A binder to this site on a conserved domain protein from Enterobacterales faces a mixed surface. Aromatic and aliphatic side chains lie among acidic and basic ones, on helices, strands and loops, and burying the nonpolar groups risks stripping water from their charged neighbours.

Target sequence: MKLIYCKFFKKKMPQLESQPFPGKLGKRIFYEISKEAWNFWIVQQTILINEKNIDVSSKENREFLMKKMEDFFFLK

Starting antibody Fv: VH: EVQLVQSGAEVKKPGASVKVSCKASGYTFTDDDIHWVRQAPGQGLEWIGGINPESGSTVYRRKFQGRVTMTADTSTSTVYMELSSLRSEDTAVYYCARTTEEIPLDVWGQGTLVTVSS VL: DVQVTQSPSSLSASVGDRVTITCRSSQSLGRLQEYATFSWYLHKPGKAPQLLIYEASNRASGVPDRFSGSGSGTDFTLTISSLQPEDFATYYCMQSLGPLYTFGQGTKVEIK

A model of the two together, with the target as the first chain:
């Protein structure tokens, strides 16, 4: 179990097992966001999708969700 | 000395918008977040949301999502909170407050009374 | 949404009394509860709120020794060991989960 400093919870916590998606944001999340914070976001994203009836096949909606994820994790 | 100085009182009609400013001094503006909290008459404190002034990233309490917008101007060290579609229950004193890496809401602005009446 | 409940909602006390205020978060956080932290604020009419305690038990700069915080899990307390005239105010706890904040409903401490 590798521990990292989680920027969301501001504590040393278990790291994700792999980078969750390619690119700079995925790499940042892998190194700066704990497994628990990732799982918490996945729950929040599911709630958001269902409440707003978001069609994830839409590129515009996927970009919206990606921005909301970044905002969620990296508020200091 | 760290200070947050807010804009003056506002009187608005239902359906209008209000934009309150919060000017920071005494620290590096982009190092810390600014959050907004309100208190309606006879009520407790209610968290609205926060902003990271460096990135512009925001988080809002769900009940305000869609009606609130927070922005930051790093050139003036000022954060703004805009609340739209005002209702009478939005009448409150609105505070900005700083959150550091370790300490939430450690320094508060003086408050801005927003009155919504017909 | 997370709920944070303070007890009591109000109390009457005399100068010199020991005052204890409790704060309890809802169990809706489940496993995430261990990542939440708590702070306490003092609020007087016409003034901005003032931080008293952060991370459950750390006194903020300039806060007198008579204020102390304790607790773990879902239950937290603020204790004022000997109430002073300037301590008559409304007290709020606040739960932090990352950048997400939830205030308790407040406890008004009044002179008896």
């Amino acid at each position: 179990m590798k521990l990292i400093y989680c920027k969301f919870f501001k504590k040393k916590m278990p790291q994700l097992e792999s980078q969750p998606f390619p690119g700079k944001l995925g790499k940042r999340i892998f190194y700066e966001i704990s497994k628990e914070a990732w799982n918490f976001w996945i729950v929040q994203q599911t709630i958001l999708i269902n409440e707003k009836n978001i069609d994830v096949s839409s590129k515009e909606n996927r970009e919206f969700l990606m921005k909301k994820m970044e905002d969620f994790f990296f508020l200091k | 000395e760290v200070q947050l100085v807010q804009s003056g009182a506002e009187v608005k009609k239902p359906g209008a918008s209000v934009k309150v400013s919060c000017k920071a001094s005494g620290y590096t503006f982009t190092d810390d977040d600014i959050h907004w909290v309100r208190q309606a008459p006879g009520q407790g404190l209610e968290w609205i949301g926060g902003i990271n002034p460096e990135s512009g990233s925001t988080v809002y309490r769900r009940k305000f999502q869609g009606r609130v917008t927070m922005t930051a101007d790093t050139s003036t060290s000022t954060v703004y909170m805009e609340l739209s579609s005002l209702r009478s229950e939005d009448t409150a004193v609105y505070y900005c407050a700083r959150t550091t890496e370790e300490i939430p809401l450690d320094v508060w602005g003086q408050g801005t009374l927003v009155t919504v009446s017909s | 949404d997370v709920q944070v409940t303070q007890s009591p909602s109000s109390l009457s006390a005399s100068v010199g009394d020991r005052v204890t205020i409790t704060c309890r978060s809802s169990q809706s956080l489940g496993r995430l509860q261990e990542y939440a932290t708590f702070s306490w604020y003092l609020h007087k009419p016409g003034k901005a709120p003032q931080l008293l305690i952060y991370e459950a038990s750390n006194r903020a700069s300039g806060v007198p020794d008579r204020f102390s915080g304790s607790g773990s899990g879902t239950d937290f307390t603020l204790t004022i060991s000997s109430l002073q005239p300037e301590d008559f105010a409304t007290y709020y706890c606040m739960q932090s989960l990352g950048p997400l904040y939830t205030f308790g409903q407040g406890t008004k401490v009044e002179i008896k």

All structures and outcomes here are predictions, and none rests on measurement. Numbering is sequential along each chain. Binder residues are marked VH or VL, and unmarked residues belong to the target. Each variant is made from, and compared with, the parent, meaning the best design up to that point.

## Variant 1: VH S57R

Carrying VH S57R in CDR-H2, the binder is greatly improved in predicted binding. The starting design cannot be placed reliably on the target, whereas VH Arg57 forms a salt bridge with Glu70 and lies against Asp71, Phe74 and Leu75. Its long chain and charged tip probably suit this acidic and nonpolar patch well enough to outweigh the nearby positive charge of Arg28. This variant becomes the parent.

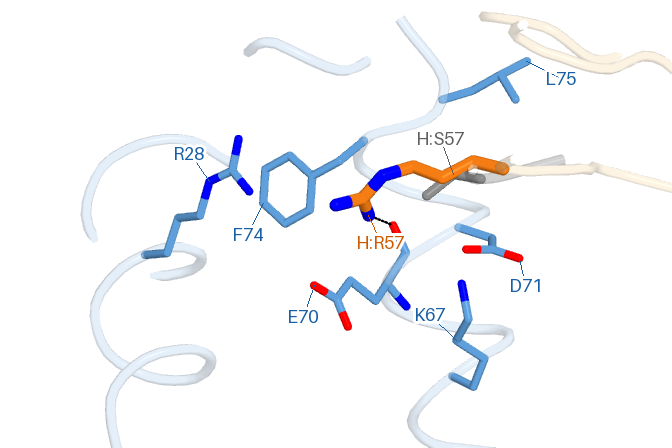
VH S57R, with the old side chain in gray, the new one in orange, and target Arg28, Lys67, Glu70, Asp71, Phe74 and Leu75 in blue. Dashes in these pictures mark polar contacts in a single prediction; the text follows the consensus of the predictions, so the two can differ.

## Variant 2: VL P99D

For the VL P99D variant, the predicted strength of binding shrinks sharply. In the parent, VL Pro99 of CDR-L3 rests on Phe8 and Leu75, but with aspartate no reliable binding mode emerges. A carboxylate is probably costly beside these nonpolar groups, and the loop may also need proline's rigidity.

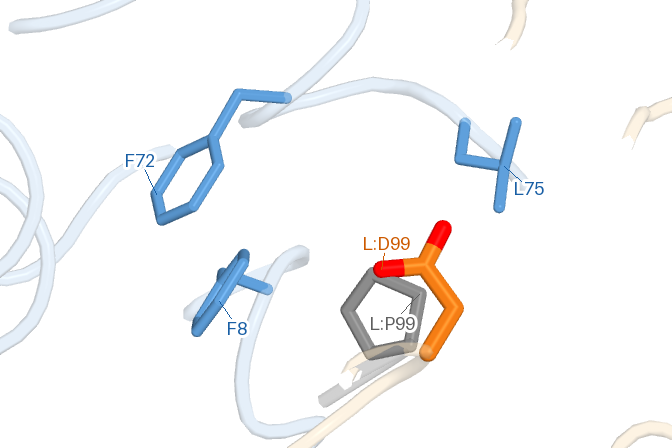
VL P99D, laid onto the parent's pose, with target Phe8, Phe72 and Leu75.

## Variant 3: VH D32E

The computed binding outcome for VH D32E is a wash. In CDR-H1, aspartate only grazes Lys76, the target's last residue, while the longer glutamate reaches it to form a salt bridge. Lost hydration and flexibility may offset the attraction. The parent is retained.

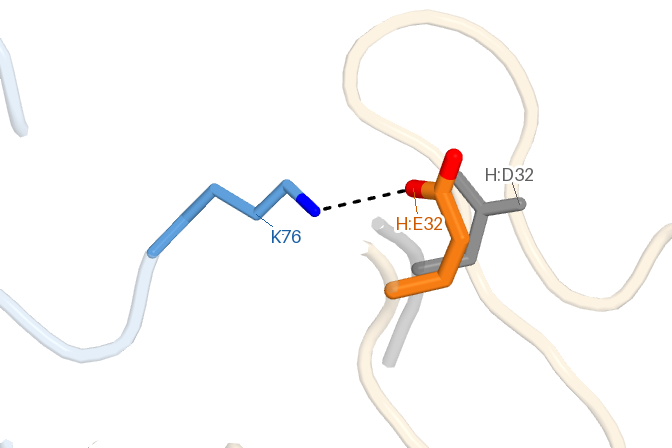
VH D32E beside target Lys76.

## Variant 4: VH T58G

Against the parent, VH T58G is predicted to give a far poorer binder. VH Thr58 of CDR-H2 makes only glancing contact with Lys68, Asp71 and Leu75, and glycine still brushes the latter two. Elsewhere, VL Tyr35 gains contact with Glu36 and VH Gln65 leaves Leu48. These shifts hardly explain so large a loss, which may instead reflect a more flexible backbone next to VH Arg57.

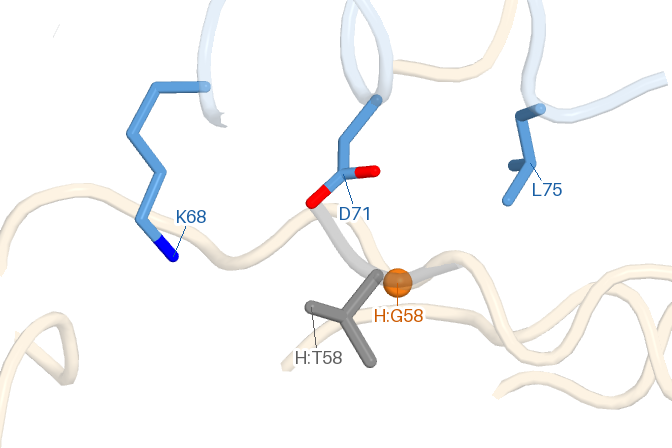
VH T58G with target Lys68, Asp71 and Leu75.

## Variant 5: VL L97Y

Carrying VL L97Y, the binder is impaired in modelled binding. Leucine at this CDR-L3 position sits against Phe40. Tyrosine keeps that contact and adds Phe9, but VL Leu32 loses its own contact with Phe9, suggesting that the larger ring crowds out a neighbour.

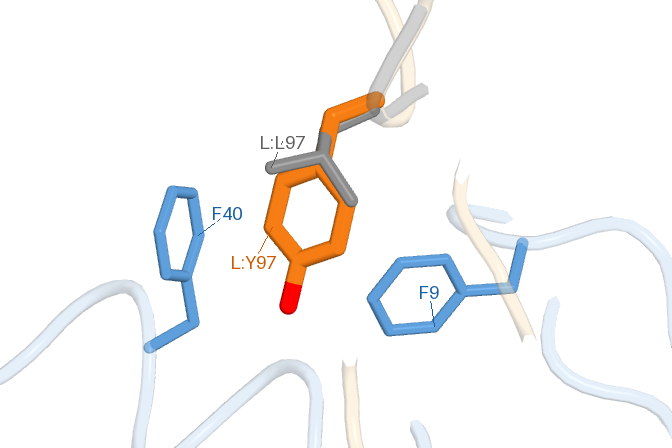
VL L97Y with target Phe9 and Phe40.

## Variant 6: VH E101Q

For the VH E101Q variant, the expected strength of binding falls steeply. VH Glu101 of CDR-H3 lies along Lys10 and forms a salt bridge with it. Glutamine, nearly identical in shape but neutral, preserves only the packing, which points to the charge as the important feature.

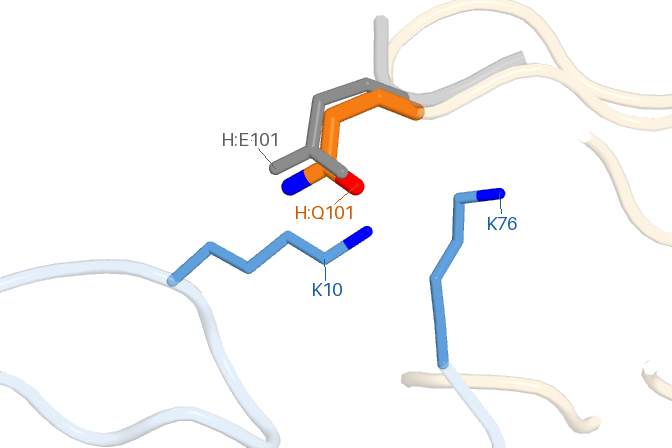
VH E101Q with target Lys10 and Lys76.

## Variant 7: VH D33N

Relative to the parent, the predicted binding outcome for VH D33N is a gain. VH Asp33 of CDR-H1 packs against Lys76, whereas asparagine only skims Leu75 and Lys76, and the contact between VH Gln65 and Leu48 is lost. The contacts do not explain the gain, although a neutral amide may be easier to bury than a carboxylate. The mutation is carried forward.

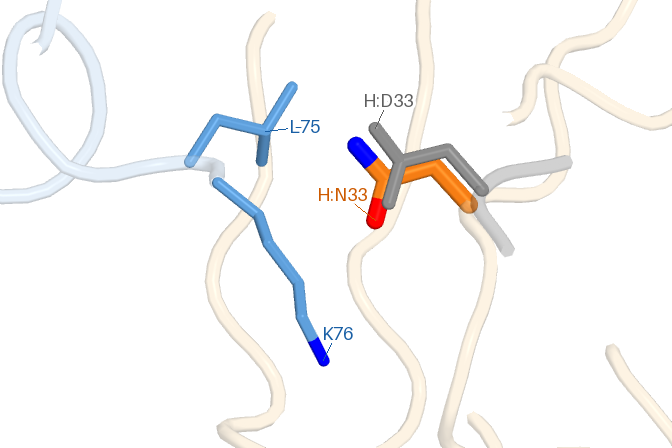
VH D33N with target Leu75 and Lys76.

## Variant 8: VH T58E

VH T58E is predicted to give a poorer binder. In the current parent, VH Thr58 hydrogen-bonds to Lys68 through both backbone and side chain. Glutamate loses these bonds and brings a negative charge close to Asp71, while VH Arg57 loses a hydrogen bond to the Phe74 backbone. Together with the glycine result, this suggests that the compact, branched threonine helps to seat the loop.

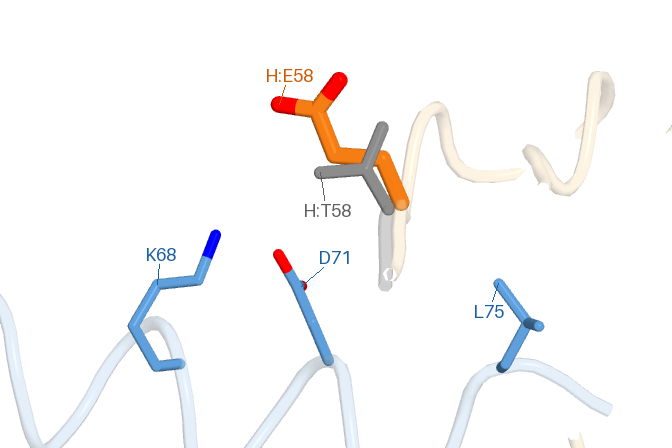
VH T58E with target Lys68, Asp71 and Leu75.

## Variant 9: VH N52D

Carrying VH N52D, the binder is improved in computed binding. VH Asn52 of CDR-H2 touches Leu75 and hydrogen-bonds to its backbone. Aspartate stays against Leu75 and engages Lys76 through packing, a hydrogen bond to its backbone and a salt bridge. VH Asn33 also gains a bond to the Lys76 backbone. This network appears to outweigh the loss of the VH Arg57 bond to Phe74 and the VL Pro99 contact with Leu75. The variant becomes the parent.

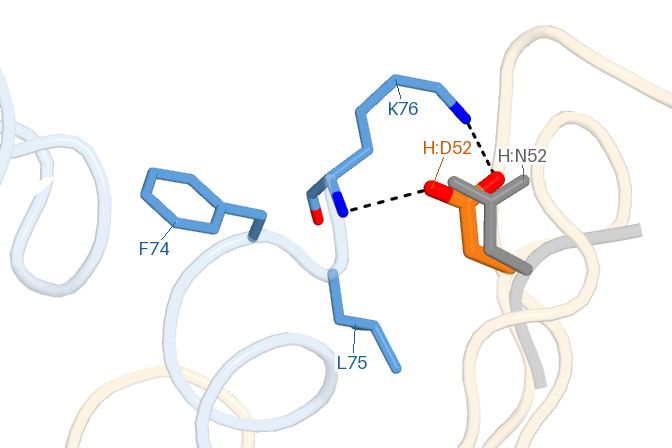
VH N52D with target Phe74, Leu75 and Lys76.

## Variant 10: VH I51V

For the VH I51V variant, the predicted strength of binding persists. VH Ile51 of CDR-H2 scarcely reaches Leu75, and the shorter valine has no lasting contact with the target, so the missing carbon seems to contribute little. The parent stands.

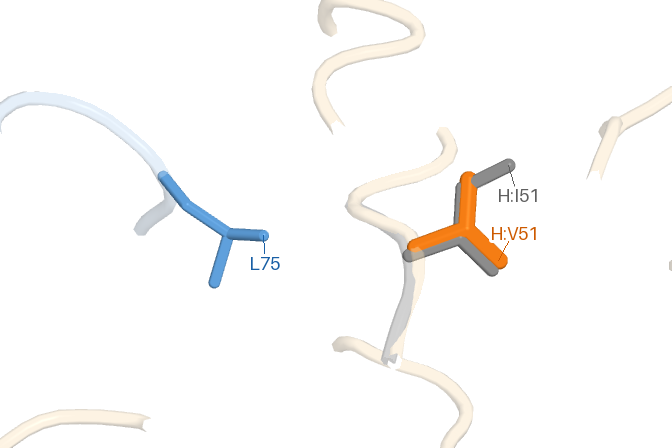
VH I51V with target Leu75.

## Variant 11: VH T30D

The modelled binding outcome for VH T30D is essentially neutral. Both residues at this CDR-H1 position hydrogen-bond to Lys76 through their backbone, which probably makes the side chain unimportant. New contacts from VH Arg62 to Leu48 and Lys52 bring no evident benefit, and the mutation is not kept.

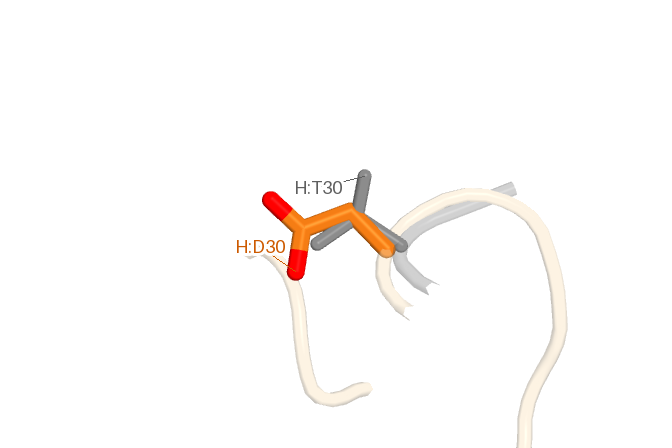
VH T30D, with no target residue near enough to be drawn.

## Variant 12: VL R31K

Against the parent, VL R31K is predicted to leave binding about unchanged. In CDR-L1, lysine packs against Glu36, which arginine only brushes. The positive charge is conserved and neither residue forms a salt bridge, consistent with a peripheral role. Arginine is retained.

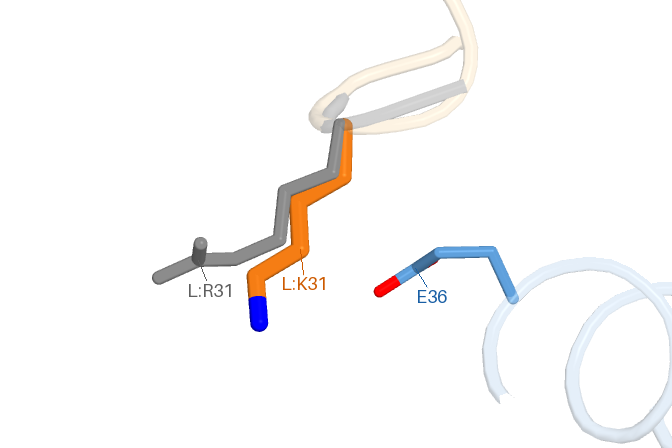
VL R31K beside target Glu36.

## Variant 13: VH E101D

Carrying VH E101D, the binder is about unchanged in predicted binding. In this parent, VH Glu101 contacts Lys10 without a salt bridge. Aspartate forms one, while VL Leu97 loses contact with Phe9. Given the glutamine result, a negative charge near Lys10 seems to matter more than its exact reach. Glutamate stays.

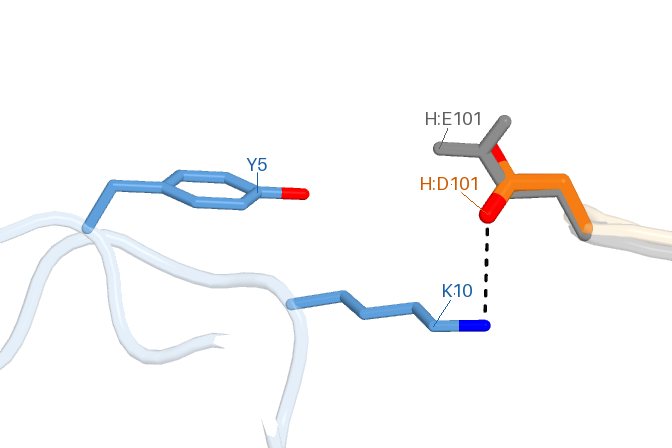
VH E101D with target Tyr5 and Lys10.

## Variant 14: VL Y35P

For the VL Y35P variant, the computed strength of binding shrinks. VL Tyr35 of CDR-L1 covers Phe9 and Met13, whereas proline holds no stable contact, and VL Leu32 also comes away from Phe40. The likely cause is lost nonpolar packing, perhaps compounded by a change in loop shape.

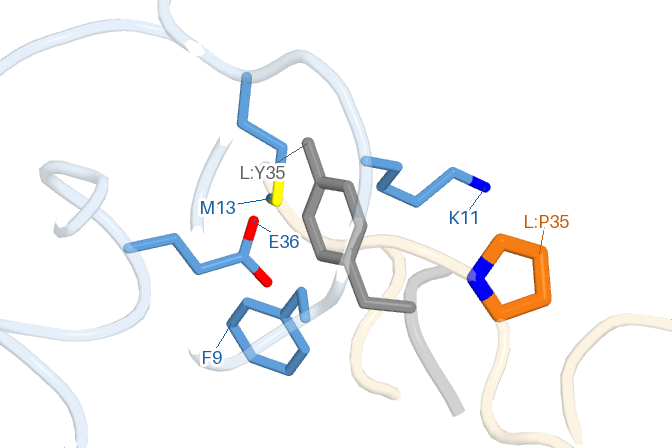
VL Y35P with target Phe9, Lys11, Met13 and Glu36.

## Variant 15: VH N33Y

The predicted binding outcome for VH N33Y is a large loss. VH Asn33 hydrogen-bonds to the Lys76 backbone in the parent, but the tyrosine variant cannot be positioned with confidence. The ring is probably too bulky for the space beside the target's C terminus.

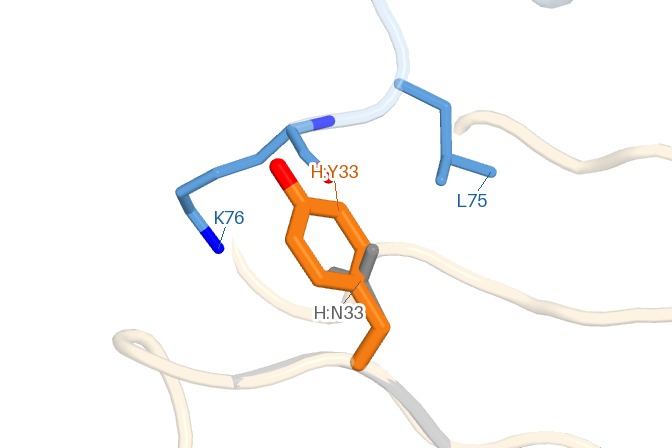
VH N33Y, laid onto the parent's pose, with target Leu75 and Lys76.

## Best design and site preferences

The best design is VH D33N+N52D+S57R. It has a confidently modelled interface and is predicted to bind far better than the starting Fv.

Final sequence: VH: EVQLVQSGAEVKKPGASVKVSCKASGYTFTDDNIHWVRQAPGQGLEWIGGIDPESGRTVYRRKFQGRVTMTADTSTSTVYMELSSLRSEDTAVYYCARTTEEIPLDVWGQGTLVTVSS VL: DVQVTQSPSSLSASVGDRVTITCRSSQSLGRLQEYATFSWYLHKPGKAPQLLIYEASNRASGVPDRFSGSGSGTDFTLTISSLQPEDFATYYCMQSLGPLYTFGQGTKVEIK

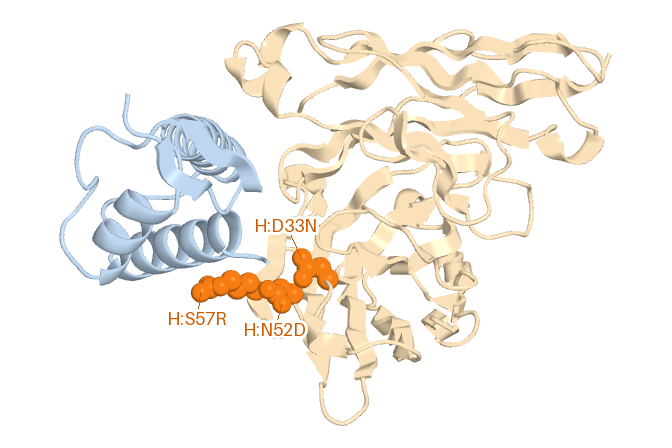
The whole final complex, with the target in pale blue, the binder in pale orange and the side chains that differ from the start as orange spheres.

The predictions favor a heavy chain that complements the charges of the target's C-terminal segment. Arginine at VH 57 pairs with Glu70 and Asp71 while covering Phe74 and Leu75. Aspartate at VH 52 pairs with Lys76, and a small neutral amide at VH 33 bonds to that residue's backbone. Threonine is preferred at VH 58, and either acidic residue serves at VH 101, near Lys10. The final model also has salt bridges from VH Glu54 to Lys76 and from framework VH Arg62 to Glu51, although no variant tests them.

In the light chain, the predictions favor well-fitted hydrophobic groups against Phe8, Phe9, Met13 and Phe40: tyrosine at VL 35, leucine at VL 97 and proline at VL 99, alongside the untested VL Leu32 and VL Leu100. They disfavor aspartate at VL 99, proline at VL 35, a bulky ring at VH 33 or VL 97, glycine or glutamate at VH 58, and loss of charge at VH 101. Extra contacts at the margins, as at VH 32 and VL 31, offer little expected gain.